Scientist: The target is small ribosomal subunit protein bS6 from Azobacteroides pseudotrichonymphae genomovar. CFP2.

Target sequence: MNNYEAVFILTPVLSDEQVKETVNKFKDILIAEEAEIINEENWGLRKLSYPIQRKTTGFYFLLEFKSDSTIISKLETQFRRDEKVLRFLTFRQNKVFMEYALKRRNKLKETK

Starting minibinder: GEEVLNEIAERAEELKREEGASPLELLIFLVEAFDDALEKNPEEYSTDDFNRLFARVYHLFNQ

This is the structural model for those sequences.
Amino acid sequence: MNNYEAVFILTPVLSDEQVKETVNKFKDILIAEEAEIINEENWGLRKLSYPIQRKTTGFYFLLEFKSDSTIISKLETQFRRDEKVLRFLTFRQNKVFMEYALKRRNKLKETK
Amino acid sequence: GEEVLNEIAERAEELKREEGASPLELLIFLVEAFDDALEKNPEEYSTDDFNRLFARVYHLFNQ
Repeated sequence: MNNYEAVFILTPVLSDEQVKETVNKFKDILIAEEAEIINEENWGLRKLSYPIQRKTTGFYFLLEFKSDSTIISKLETQFRRDEKVLRFLTFRQNKVFMEYALKRRNKLKETK
Repeated sequence: GEEVLNEIAERAEELKREEGASPLELLIFLVEAFDDALEKNPEEYSTDDFNRLFARVYHLFNQ
């Protein structure tokens, strides 16, 4: 079992409901593979640093989860097949990433 | 290769220094820049390269 982050960007031409459905689809894939979802962050609609398909904005999401390494290829396949996903990157957390992820979560708790 | 990763790291430094990029904005930039490099040369990079890139610029996330 390892800790992972998946950052993905959805096309801006979606309704709020379509965005929710898409994010839930990827969460459901993880849950079906018995991953533990640790955190979900909605970073909102943001400008792309590197425009793709003539889009200049996108909806940014991060899922932090703990899982067996074998599910990563399944998740990435689903990202790749979904036309609504403009970009994604899945990576294993190491010490530096875990430190930053913890700081990010604690900042959110402090603002409550 | 390594030259591209160096360029990404240097641009991250500039974003922090010159534009006051937040830690989140820096992470977003790194993800997008690395993914762009990976799409152009998919056999040249792995997620280990992204981990090394992040570690190189992690000091920007503490400022």

All structures and binding outcomes here are computed, not measured.

The first candidate is p.Ala55Leu, in the binder's helix 3, where alanine only grazes target Val96. What happens?

Colleague: It ranks better and becomes the parent sequence. Leucine packs against Val96, its longer nonpolar side chain probably closing a gap.

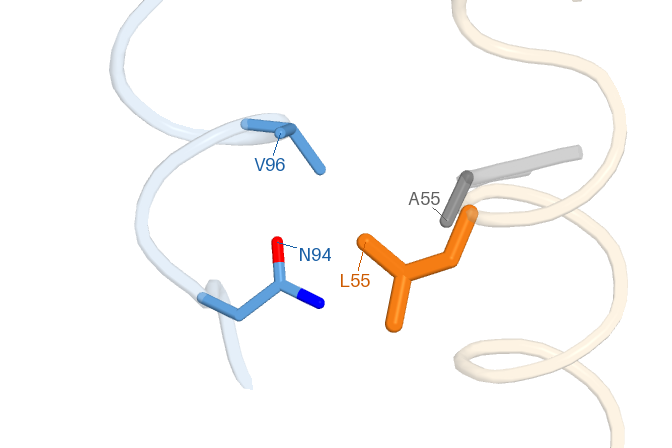
Binder p.Ala55Leu near target Asn94 and Val96, with the old side chain gray, the new one orange and target residues blue. Only one of the repeated predictions is pictured each time, with dashes for its possible hydrogen bonds; a bond that most other predictions lack is treated as absent in the text.

Scientist: What about p.Arg11Lys with p.Tyr58Leu? Arg11, in helix 1, brushes target Tyr50; Tyr58, in helix 3, rests on target Val96 and hydrogen-bonds to Glu99.

Colleague: Computed binding drops sharply, and no reliable pose emerges. Losing tyrosine's ring and hydroxyl may matter, but neither substitution is isolated.

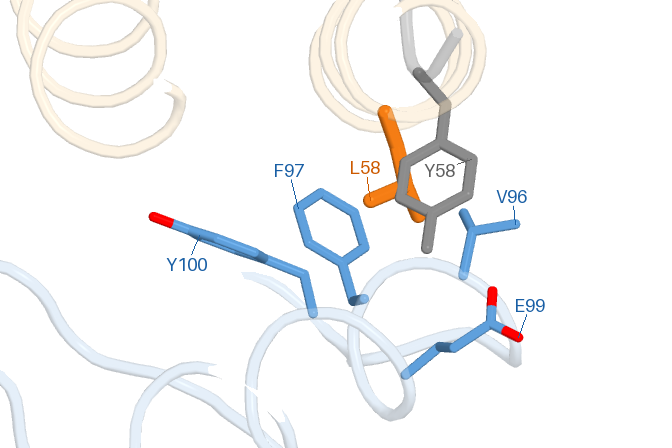
Binder p.Tyr58Leu overlaid on the parent sequence's pose, near target Val96, Phe97, Glu99 and Tyr100.

Scientist: Next come p.Glu43Ser, p.Asn51Val and p.Asn62Glu. Loop residue Glu43 has no lasting contact. In helix 3, Asn51 hydrogen-bonds to target Arg92's backbone and touches Phe97, while Asn62 hydrogen-bonds to target Lys103.

Colleague: This ranks worse. Valine still touches Phe97, but the serine and new glutamate find no stable partner. The two lost hydrogen bonds plausibly contribute.

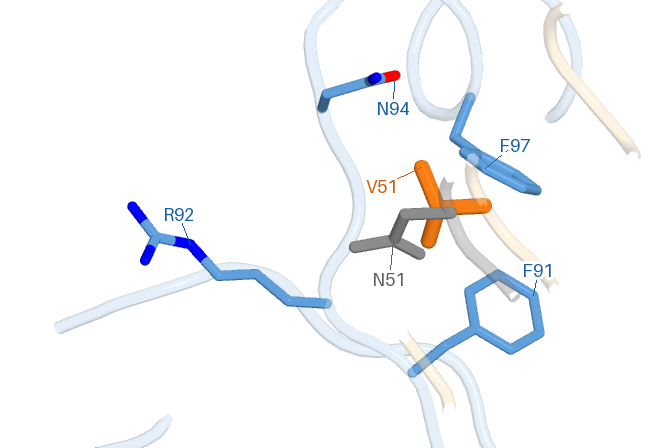
Binder p.Asn51Val near target Phe91, Arg92 and Phe97.

Scientist: And p.Leu24Glu with p.Tyr58Met? Leu24, in helix 2, lies against target Trp43; Tyr58 meets target Val96 and Glu99.

Colleague: Computed binding goes down. Glutamate touches target Arg104 instead, and methionine target Tyr100. These contacts apparently fail to replace the old ones.

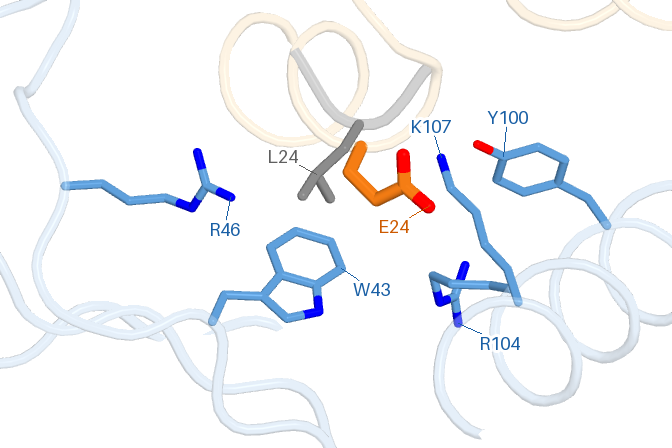
Binder p.Leu24Glu near target Trp43, Arg46 and Arg104.

Scientist: Take p.Ile28Tyr, p.Glu32Gly and p.Phe34Leu, in helix 2. Ile28 touches target Trp43, Arg46 and Tyr60; Glu32 touches target Leu48 and hydrogen-bonds to Tyr60; Phe34 meets target Leu89.

Colleague: The candidate ranks far worse and cannot be placed confidently. Tyrosine might crowd the interface, while glycine removes a hydrogen-bonding group and tends to destabilize helices.

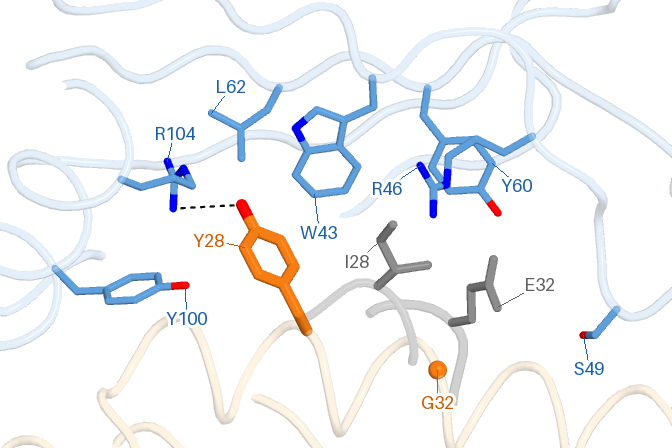
Binder p.Ile28Tyr and p.Glu32Gly near target Trp43, Arg46 and Tyr60.

Scientist: What does p.Asn51Val do alone, given asparagine's contacts with target Arg92 and Phe97?

Colleague: It ranks worse, with an uncertain pose. Valine's side chain cannot hydrogen-bond to Arg92's backbone, which seems to matter in this parent sequence.

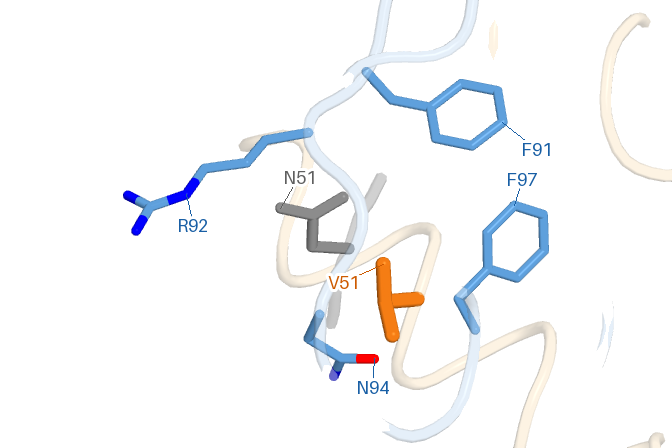
Binder p.Asn51Val beside target Arg92, Asn94 and Phe97.

Scientist: How about p.Asp36Glu with p.Tyr58Leu? Asp36, in helix 2, skims target Arg87; Tyr58 contacts target Val96 and Glu99.

Colleague: Computed binding falls steeply, leaving no dependable pose. Removing the tyrosine is again a suspect, but again it has company.

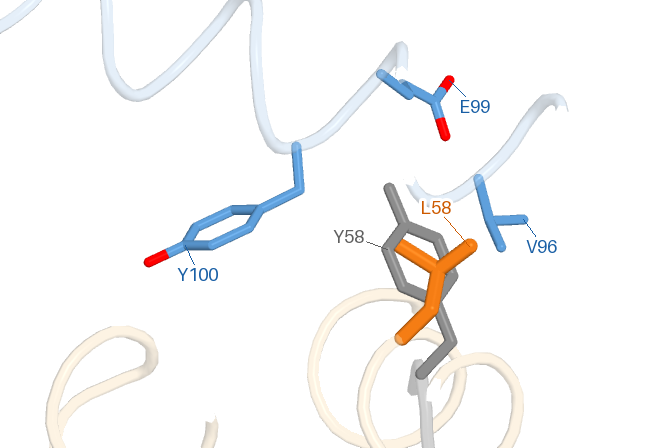
Binder p.Tyr58Leu overlaid on the parent sequence's pose, near target Val96, Glu99 and Tyr100.

Scientist: Consider p.Pro23Tyr, p.Thr47His and p.Phe50Leu. Pro23, in helix 2, touches target Tyr100. In helix 3, Thr47 grazes target Thr90, and Phe50 nestles against target Leu89, Phe91 and Phe97.

Colleague: That ranks much worse, without a trustworthy pose. Leucine may underfill the hydrophobic patch, though either other substitution could be responsible.

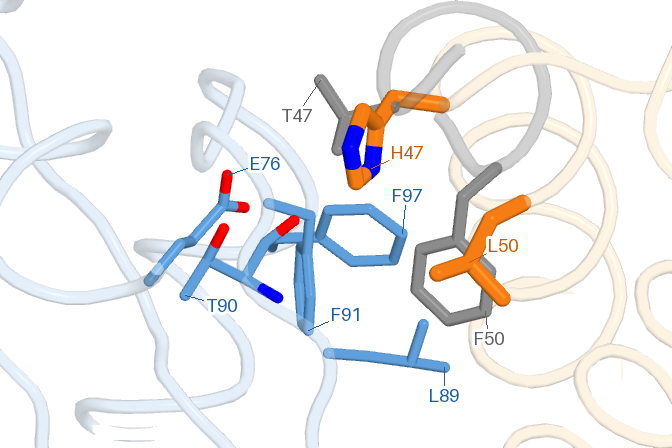
Binder p.Phe50Leu and p.Thr47His near target Leu89, Thr90, Phe91 and Phe97.

Scientist: Now p.Leu24Asp, p.Asp35Leu and p.Phe61Tyr? Leu24 touches target Trp43; Asp35, in helix 2, salt-bridges target Arg87; Phe61, in helix 3, rests on target Tyr100.

Colleague: Computed binding goes up, and all three enter the parent sequence. Asp24 keeps the Trp43 contact and salt-bridges target Arg46. Leu35 packs against target Arg87, Phe88 and Leu89, while Tyr61 stays on Tyr100. The new charge pair and broader packing may outweigh the lost bridge, but credit cannot be divided.

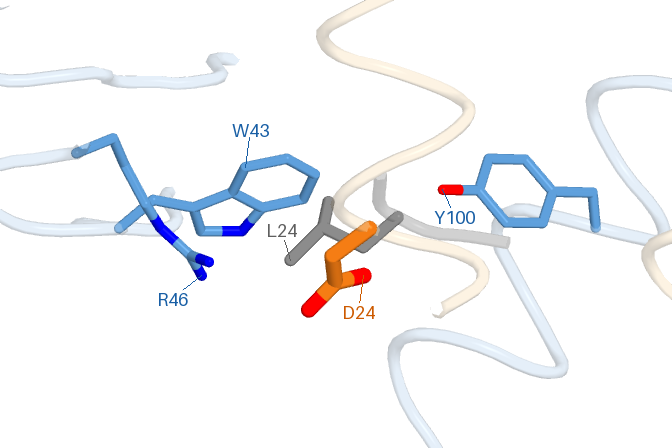
Binder p.Leu24Asp near target Trp43, Arg46 and Tyr100.

Scientist: What of p.Leu35Ala with p.Tyr58Leu? Leu35 covers target Arg87 through Leu89; Tyr58 still meets target Val96 and Glu99.

Colleague: The ranking is essentially unchanged, so the parent sequence stays. Alanine hardly reaches the target, and Leu58 touches target Phe97 and Tyr100. The pose shifts, perhaps compensating, so Tyr58 is not always required.

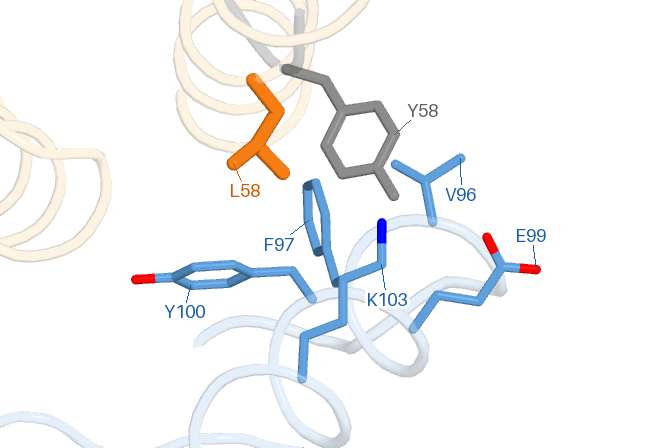
Binder p.Tyr58Leu near target Val96, Phe97 and Tyr100.

Scientist: And p.Asp24Glu with p.Glu39Met? Asp24 contacts target Trp43 and Arg46; Glu39, in helix 2, salt-bridges target Arg54 and Arg87.

Colleague: Computed binding goes far down. Glu24 touches target Arg104 instead, and methionine merely rests on Arg87. Losing salt bridges at both ends of the helix is a likely cause.

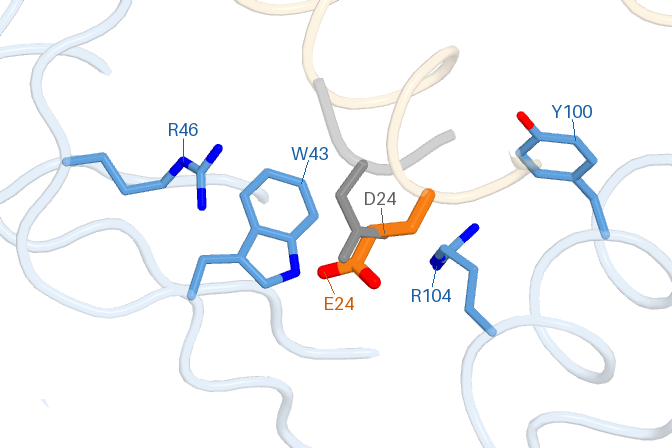
Binder p.Asp24Glu near target Trp43, Arg46 and Arg104.

Scientist: Next are p.Glu32Tyr and p.Glu39Asn. Glu32 hydrogen-bonds to target Thr56 and Tyr60 and salt-bridges Arg87; Glu39 pairs with target Arg54 and Arg87.

Colleague: They rank far worse, with no convincing placement. Removing two negative charges probably suits this basic patch poorly.

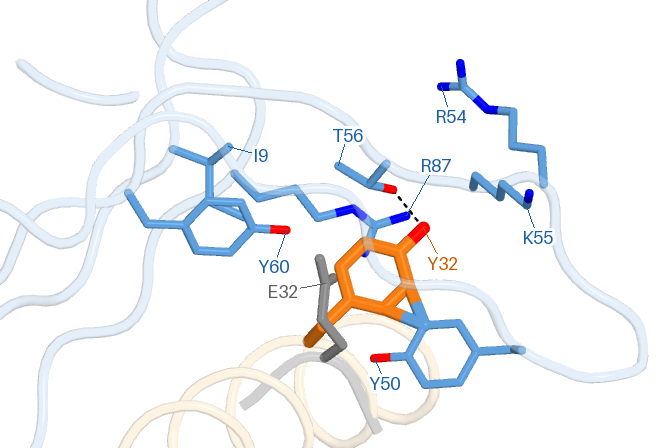
Binder p.Glu32Tyr near target Thr56, Tyr60 and Arg87.

Scientist: What about p.Glu7Lys, in helix 1, where glutamate has no persistent target contact?

Colleague: It ranks worse. Lysine finds no partner either. Elsewhere, binder Asp24 loses its bridge to target Arg46, but the contacts offer no direct explanation.

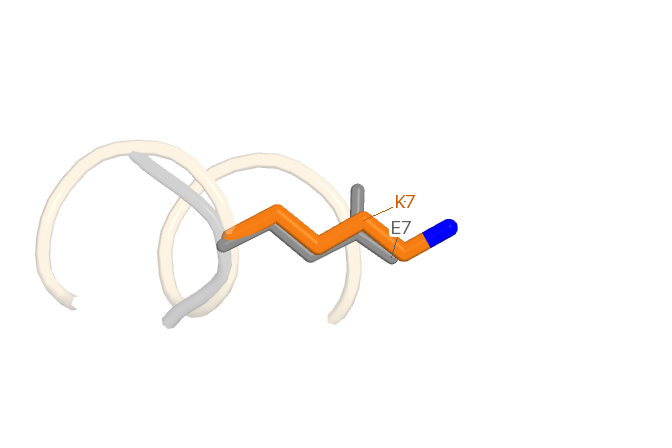
Binder p.Glu7Lys, with no target residue close enough to draw.

Scientist: And p.Asp36Glu alone? Asp36 now salt-bridges target Arg54 and Arg87.

Colleague: Computed binding declines. Glutamate touches target Gln53 and makes neither bridge. With charge unchanged, side-chain length seems to matter.

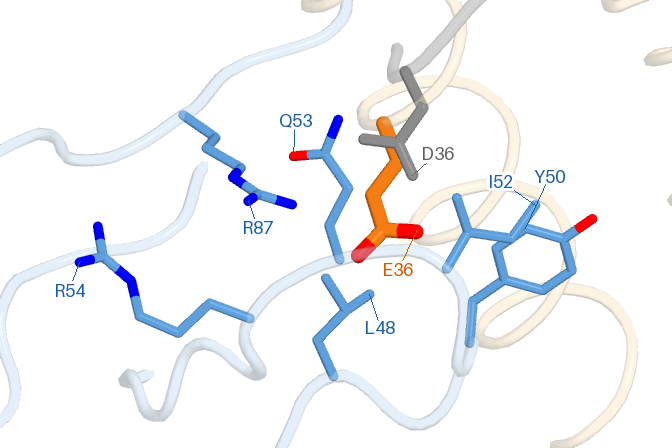
Binder p.Asp36Glu near target Gln53, Arg54 and Arg87.

Scientist: Take p.Arg11Ile with p.Leu35Tyr. Arg11 hydrogen-bonds to target Pro51's backbone; Leu35 lies across target Arg87 through Leu89.

Colleague: They rank about level with the parent sequence. Isoleucine has no stable contact, and tyrosine keeps only Arg87. New bonds from binder Asp24 to target Tyr100 and Lys107 may offset the losses.

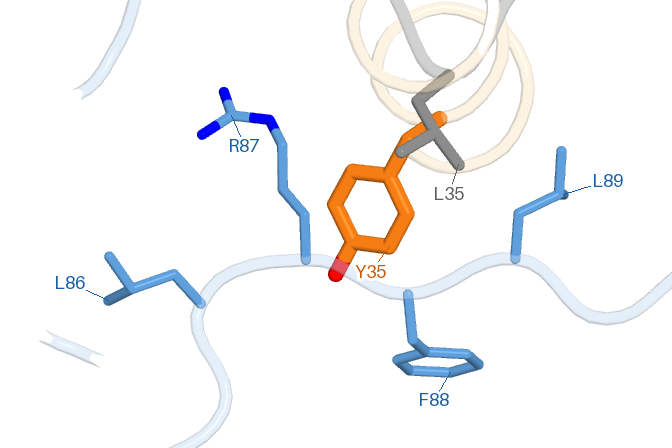
Binder p.Leu35Tyr near target Arg87, Phe88 and Leu89.

Scientist: And p.Leu35Tyr by itself, replacing leucine on that same patch?

Colleague: Computed binding hardly moves, and the parent sequence stays. Tyrosine packs against target Arg87 and Phe88, suggesting a position tolerant of different sizes.

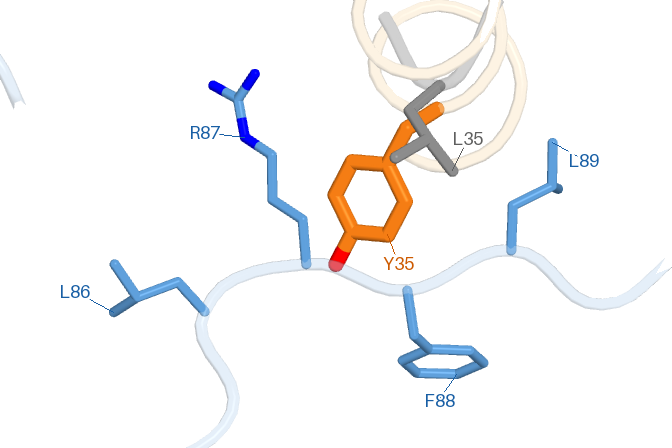
Binder p.Leu35Tyr beside target Leu86, Arg87, Phe88 and Leu89.

Scientist: How about p.Leu27Tyr with p.Asn51Val? Leu27, in helix 2, touches target Trp43, Phe97 and Tyr100; Asn51 hydrogen-bonds to target Arg92's backbone and touches Asn94.

Colleague: This candidate ranks far better, and both substitutions are kept. Tyr27 hydrogen-bonds to target Glu5 and packs against Val7, Trp43 and Leu62; Val51 meets target Phe91 and Phe97. Tyrosine plausibly suits a nonpolar patch with an acidic rim. Valine alone ranks worse in an earlier parent sequence, so its effect may depend on context, or tyrosine may outweigh its cost.

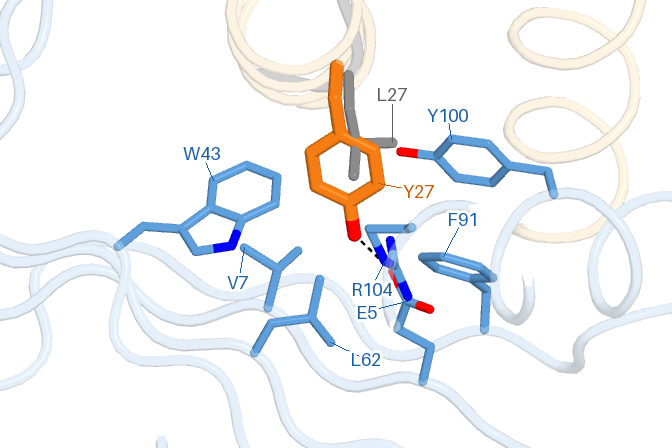
Binder p.Leu27Tyr near target Glu5, Val7, Trp43 and Leu62.

Scientist: Which design is best overall?

Colleague: That one, which ranks far better than the start and has a confidently predicted interface. It carries p.Leu24Asp, p.Leu27Tyr, p.Asp35Leu, p.Asn51Val, p.Ala55Leu and p.Phe61Tyr.

Final sequence: GEEVLNEIAERAEELKREEGASPDELYIFLVEAFLDALEKNPEEYSTDDFVRLFLRVYHLYNQ

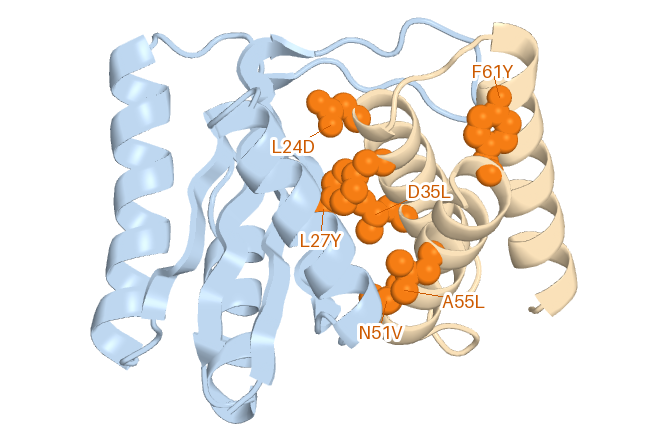
The final complex, with the target pale blue, the binder pale orange and side chains differing from the start as orange spheres.

Scientist: What does this target want from a binder?

Colleague: The predictions favor a nonpolar center flanked by acids. On helix 2, binder Tyr27, Ile28, Val31 and Phe34 cover the target surface around Val7, Trp43 and Leu89, with a hydroxyl reaching target Glu5. On helix 3, binder Phe50, Val51, Phe54, Leu55 and Tyr58 supply aromatic and aliphatic packing against target Phe91, Val96, Phe97 and Tyr100. Among the acids, binder Asp24 pairs with target Arg46, while binder Glu32, Asp36 and Glu39 engage the patch formed by target Arg54 and Arg87. Binder position 35 is more forgiving.

The predictions disfavor lengthening binder Asp36 or putting lysine at position 7. Judging only from combined substitutions, they also discourage glutamate at 24, neutralizing 32 or 39, and shrinking the phenylalanines at 34 and 50.